Single mutations in a minibinder designed against a bacterial IS30 family transposase

The starting design was a 75-residue minibinder, made of helices and strands, that could not be placed reliably anywhere on its target, a bacterial IS30 family transposase. All structures and outcomes here were predicted by a model, not measured, and real binding may differ.

Target sequence, possibly one domain of the protein: MDKSCRIGRDFHCFEIYMAEHPDASVRQLDSVEGIKGGAVLLTIHFAEQQLQLAFLRQHNDSQSVIAIFDRPYFELRMDIFIELFPVLLADNSSEFSNPSAIELDAQGTPHRTRMFYCNPSVPYQKGNCENNHELIRRIIPKGTDLGRYSQEQIDLMMSHINSYSRKKLGNKSPYEVFEFQYGKKSGPPVGRVVLIFLFSIQTNLFNRIAVV

Starting design: SDDDDLTEDEKIEKLKKLLELMFQGKVKPFIRVIIQDGKYKAQEIYILDGKIVYAYHAYDISKEDAEELKKELAQ

Backbone model:
Amino acid sequence: MDKSCRIGRDFHCFEIYMAEHPDASVRQLDSVEGIKGGAVLLTIHFAEQQLQLAFLRQHNDSQSVIAIFDRPYFELRMDIFIELFPVLLADNSSEFSNPSAIELDAQGTPHRTRMFYCNPSVPYQKGNCENNHELIRRIIPKGTDLGRYSQEQIDLMMSHINSYSRKKLGNKSPYEVFEFQYGKKSGPPVGRVVLIFLFSIQTNLFNRIAVV
Amino acid sequence: SDDDDLTEDEKIEKLKKLLELMFQGKVKPFIRVIIQDGKYKAQEIYILDGKIVYAYHAYDISKEDAEELKKELAQ
């Protein structure tokens, strides 16, 4: 990982930023690998709700991560995007090595998010997403070629996972807690559905709409 | 039977079967708009042989979003 991308974004800078912005929500980025050199998932974990989004990427590179944020930035109202992604926290993996392209558009303004990194030798700083990764692995076992799946299938899987009751949420689901907190904004906040509805151009799911 | 009666293991096995049916092209997802008590909701449903076999939790959407979805459906 290029060490220059951590300048002004290390964990100490994160702690300072959060002291100045105590109400900002933190989303945790990670990847779930399939076979070596194959497709991967980008996961975005909303720790306060234990809600996890997952996006299929054909290559484990920084360009594919950037693309996942670029599309919703241009399609969502900016106030919704900023509320969904005020702060990103990543490990030091190479796919997260271009933070400027995630934080800024091609013109450099406005700041759409702020990205920080965990300490290189202290991986526990991102441990909160582990339960959702275990659920993913129970459904899609280790060593599975993720390229066999469509984003539509990943969306279905995450919708179910985010509907499971969690003891830490008083037996509510991540979806229920997220909906309570964000459901008065434009667009509902279920795993893939809020992001797909607001990211209507990410999948063909909205081409299958029926009015009841 | 209601999904609330299922264990986590049973829910996971049901999901695995649904994913395989989707892979085989036998089950397709849809989003429907529900209008209830002046509120708009979107709901993901899954259809097998013309019948709804799964309906995900319905979630609130704005009237503006519901109108946009209806315009897309009409085209």

Each variant added one mutation to the working design, meaning the best design up to that point, and was compared with it. All mutations were in the binder.

(1) F30G, in the first strand, was superior to the starting design by the score. With phenylalanine at this position the binder had no dependable placement. With glycine the complex was defined, although G30 itself made no consistent contact with the target. The benefit therefore seems to have been indirect: removing a bulky ring may have let the strand and its neighbours settle against the target. F30G was carried forward.

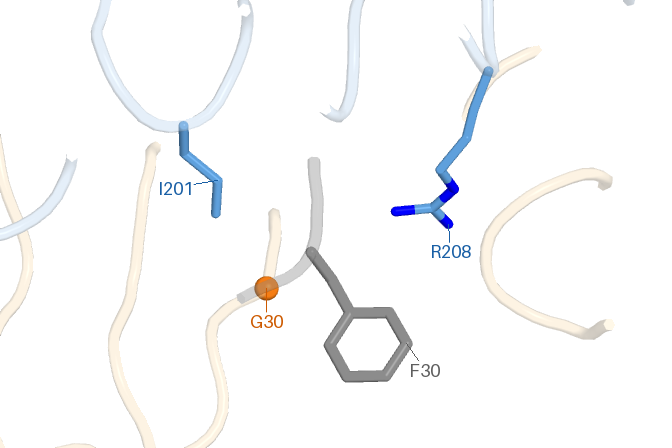
Binder mutation F30G, with the old side chain in gray, the new residue in orange, and target residues I201 and R208 in blue. Here and below, any dashes link polar atoms that lie close in one sampled model; a bond that most other predictions lack is treated as absent in the text.

(2) L19E, in the first helix, was predicted to be very harmful. L19 had rested against target Q153 and L156, and its backbone had formed a hydrogen bond to Q153. With glutamate, the model could no longer place the binder with confidence. Glutamate can make the same backbone bond, so the likelier cause was a charged group, costly to strip of water, taking the place of a leucine-to-leucine contact. L19 was retained.

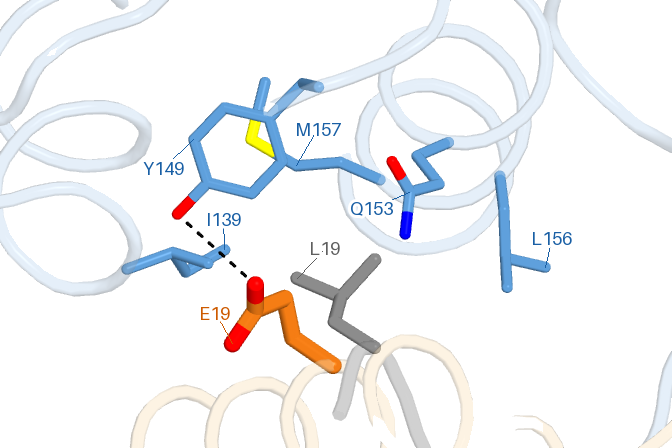
L19E shown with target residues I139, Y149, Q153, L156 and M157.

(3) E44T, in the second strand, left the modelled interaction about as strong as before. E44 had been hydrogen-bonded to target S159, whereas threonine lay against target F199 and bonded to Q202. Elsewhere, binder Y56 exchanged its packing and hydrogen bond with target H160 for contacts with Y175 and L198, and binder H57 lost touch with target E179. These gains and losses apparently cancelled, and the mutation was not adopted.

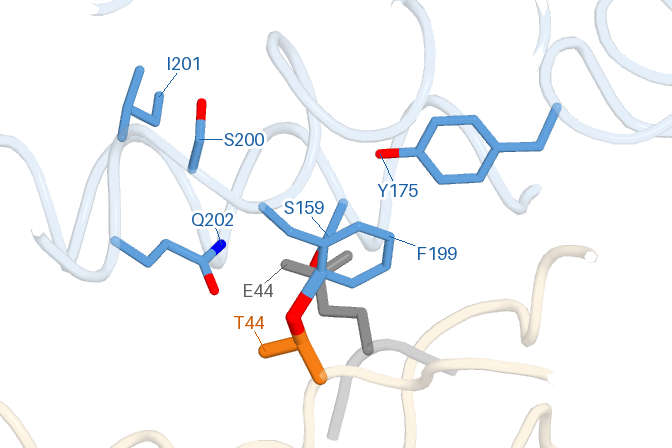
E44T with nearby target residues, including S159, Y175, F199 and Q202.

(4) E44W was predicted to be harmless, though it brought no advantage. Tryptophan gave up the hydrogen bond to target S159 and set its large ring against the hydrophobic target residues F199 and L205. The new nonpolar contact may have offset the lost polar one, or position 44 may simply have contributed little. The working design kept its glutamate.

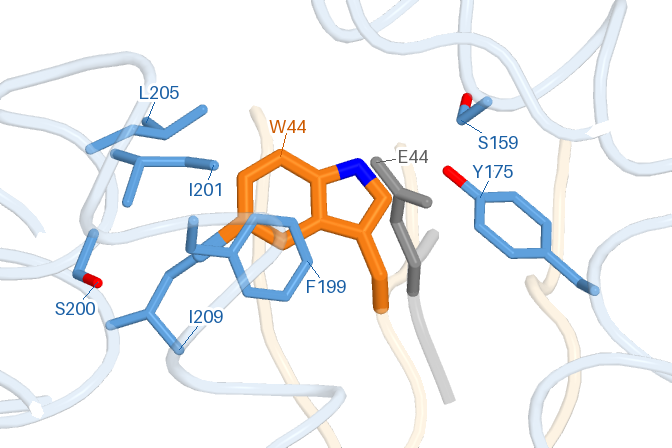
E44W among target residues that include S159, F199 and L205.

(5) G30W was inferior to the working design by the score. Glycine had no regular target contact to lose, yet with tryptophan the binder's placement became uncertain, as it had been with the original phenylalanine. Both aromatic residues thus fared worse than glycine, which suggested either little room at this site or a need for glycine's backbone freedom. G30 stayed.

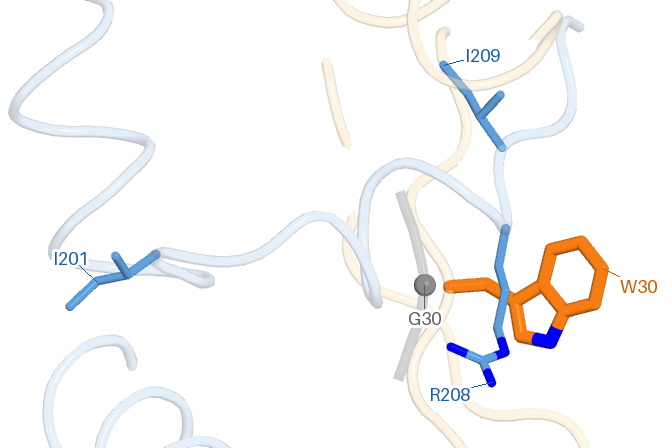
G30W shown with target residues I201, R208 and I209.

(6) E44R scored about level with the working design. Arginine contacted target F199 in place of the hydrogen bond to S159. Binder H57 and Y59 lost their respective contacts with target E179 and L195, and the salt bridge between binder D65 and target R192 disappeared. Since a small polar residue, a large aromatic one and either charge all performed alike, position 44 appeared permissive. The mutation was not kept.

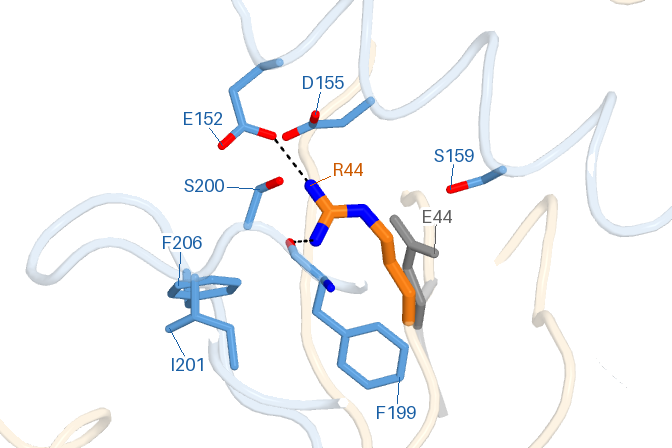
E44R with surrounding target residues, among them E152, D155, S159 and F199.

(7) D65A, in the second helix, made no appreciable difference to the modelled interaction. Aspartate had both touched target R192 and formed a salt bridge with it; alanine preserved the contact without the charge pairing. Salt bridges open to water often yield little net energy, because both partners are well solvated when apart, and that may have applied here. D65 remained in the working design.

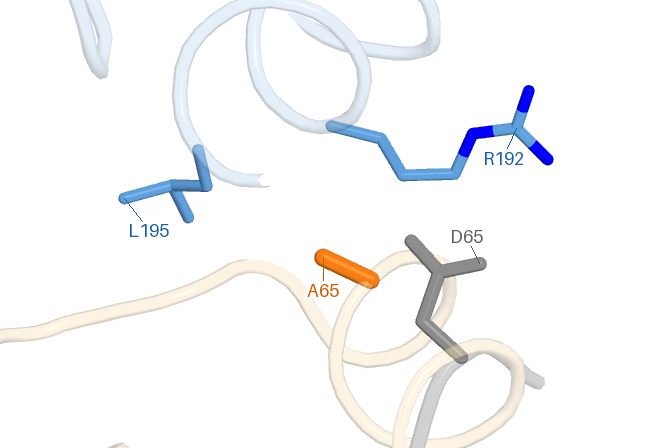
D65A beside target residues R192 and L195.

(8) I12W, in the first helix, made the modelled interaction much weaker. Isoleucine had fitted against target R138 and I139, and the tryptophan variant had no well-defined position on the target. Both side chains are hydrophobic, so size and shape were the probable difficulty, with a rigid double ring unable to fit where the compact isoleucine had sat. The mutation was discarded.

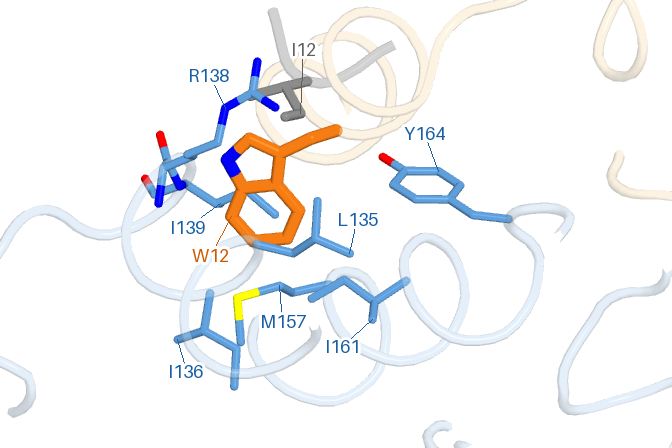
The I12W variant laid onto the earlier design's pose, with target residues including L135, R138, I139 and Y164.

(9) M22R, further along the same helix, was far inferior by the score. Methionine had lain across target E152, Q153 and L156, but with arginine the arrangement of the complex became unreliable. Arginine might in principle have paired with the acidic E152. The result suggested instead that this site, which shared target L156 with binder L19, depended on nonpolar packing. M22 was retained.

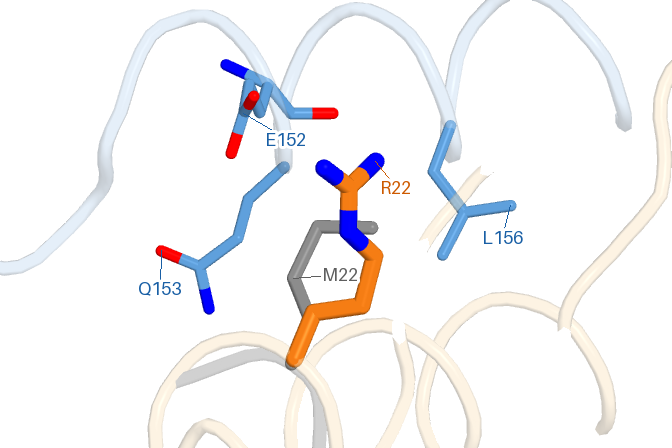
The M22R variant superimposed on the earlier design's pose, with target residues E152, Q153 and L156.

(10) Y56H, in a binder loop, was predicted to be neither helpful nor harmful. Tyrosine had contacted target S159 and H160, with a hydrogen bond to the latter. Histidine still met S159 but directed its other packing and its hydrogen bond to target Y175. The binder shifted on the target, its E44 lost the bond to S159, and its H57 and Y59 no longer rested on target E179. A smaller hydrogen-bonding ring seemed to support a different arrangement of similar quality. The working design was unchanged.

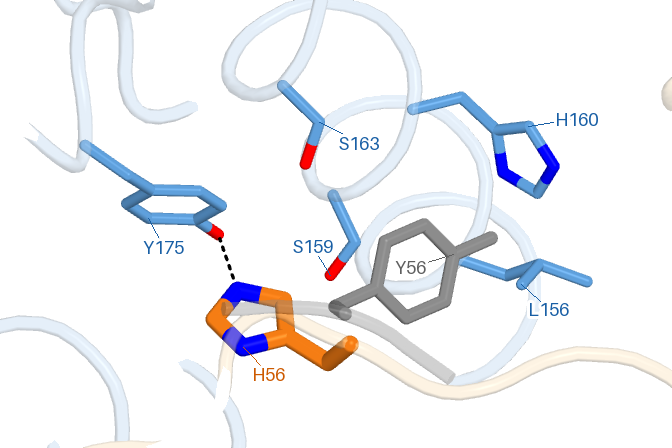
Y56H shown with target residues L156, S159, H160, S163 and Y175.

(11) Y59F, in the same loop, made the modelled interaction much stronger. Tyrosine had sat against target Y175, E179, L195 and F199. Phenylalanine kept Y175 and E179 and met V194 in place of the other two, while binder H57 lost its contact with target E179. These contacts did not by themselves explain so large a gain. One possibility is that the tyrosine hydroxyl had been buried in largely nonpolar surroundings without a hydrogen-bond partner, a cost that phenylalanine avoids. Y59F joined F30G in the working design.

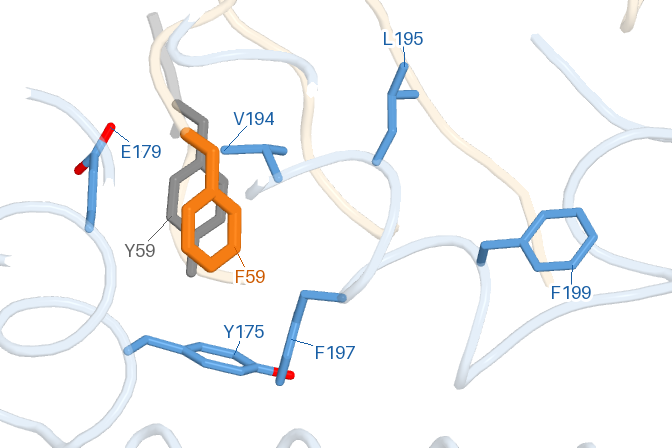
Y59F amid target residues Y175, E179, V194, L195, F197 and F199.

(12) Y56K was predicted to be harmful. In the working design, Y56 now touched target L156 as well as S159 and H160, and it still formed a hydrogen bond to H160. Lysine retained only the S159 contact. Binder Y54 gained packing against target L156 and a hydrogen bond to S159, while binder E44 lost its own bond to that serine. Given that histidine had been tolerated, albeit before Y59F, position 56 appeared to suit a ring that could both pack and hydrogen-bond better than a flexible, charged chain. Y56 was kept.

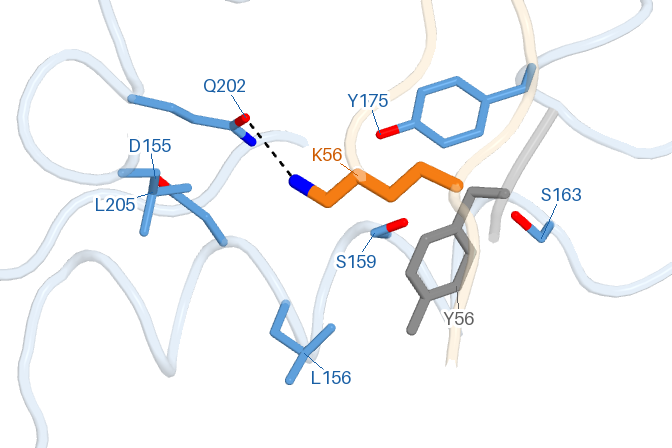
Y56K with neighbouring target residues, including L156, S159, S163 and Y175.

(13) D60T, also in the loop, was on a par with the working design by the score. The backbone of D60 had formed a hydrogen bond to target E179, with the two negatively charged side chains close together. Threonine preserved the backbone bond, removed the like-charge pairing and added a further hydrogen bond to E179. The contacts did not explain why this apparently better chemistry brought no gain. The mutation was not carried forward.

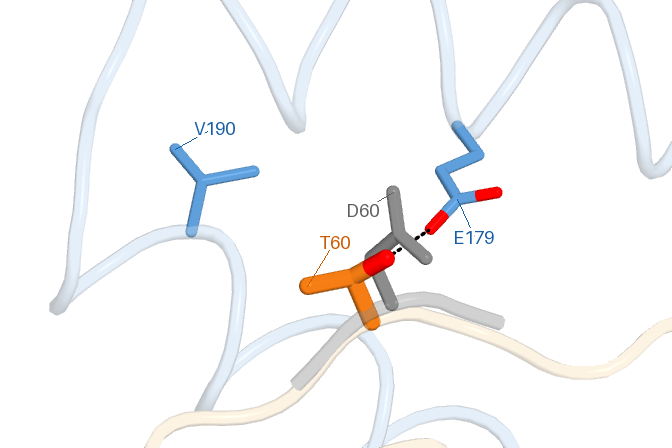
D60T beside target residues E179 and V190.

(14) Y54Q, in the third strand, was predicted to be helpful. Tyrosine had leaned on target H160, whereas glutamine only grazed it. Binder Y56 gained a contact with target S163, and a salt bridge between binder E20 and target R148 was lost. As glutamine contributed little directly, removing the ring may have allowed Y56 to lie more fully along the target helix, though this remained an inference. Y54Q was added to the working design.

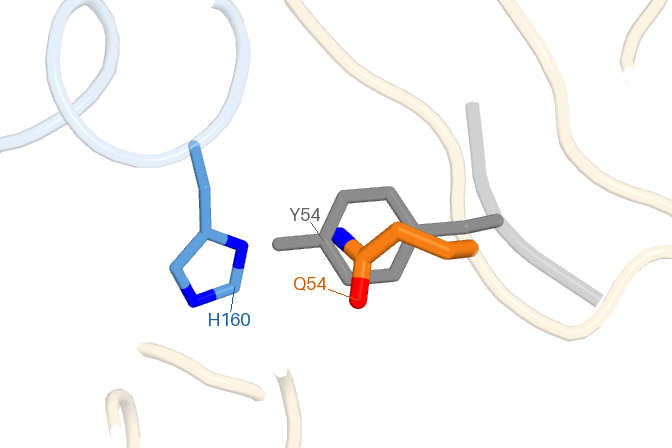
Y54Q shown with target residue H160.

(15) D60T, now tested in the presence of Y54Q, again left the modelled interaction essentially unchanged. As before, threonine kept the backbone hydrogen bond to target E179 and replaced the proximity of like charges with another hydrogen bond. The same result in both backgrounds suggested that the repulsion cost little, perhaps because water screened it. D60 was retained.

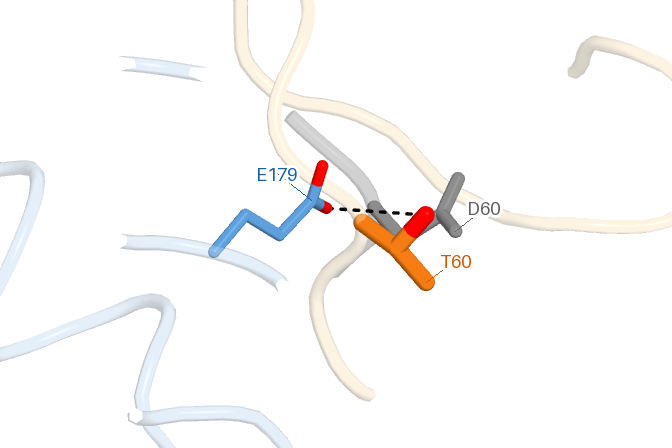
D60T next to target residue E179.

The best design overall was variant 14, which carried F30G, Y54Q and Y59F. It was far superior to the starting design by the score, and its interface was predicted with confidence.

Final design: SDDDDLTEDEKIEKLKKLLELMFQGKVKPGIRVIIQDGKYKAQEIYILDGKIVQAYHAFDISKEDAEELKKELAQ

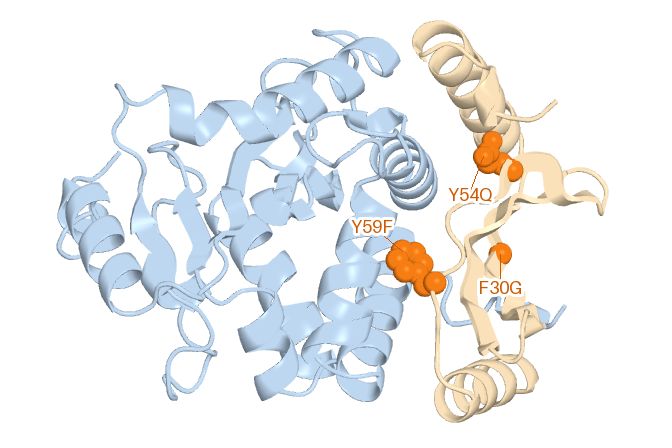
The whole final complex, with the target in pale blue, the binder in pale orange, and the side chains that differ from the start as orange spheres.

Taken together, the predictions favored a binder whose first helix presented medium-sized nonpolar side chains to the target. In the final model, binder I12 lay against target R138, L19 and M22 both met target Q153 and L156, and the untested L15 contacted target I139, L156, M157 and H160. A loop supplied another important part of the interface. There the predictions favored a hydrogen-bonding ring at binder position 56, near target S159 and H160, and phenylalanine over tyrosine at position 59, which finally sat against target Y175, E179 and F199. In the binder's strands, glycine at 30 and glutamine at 54 were preferred to the aromatic residues tried, despite making little or no contact.

The substitutions tested at binder positions 44, 60 and 65 mattered little, even when they added a hydrogen bond or removed a salt bridge. The features to avoid, according to the predictions, were tryptophan at 12, charged residues such as glutamate at 19 or arginine at 22, a large ring at 30, lysine at 56, and tyrosine at 54 or 59.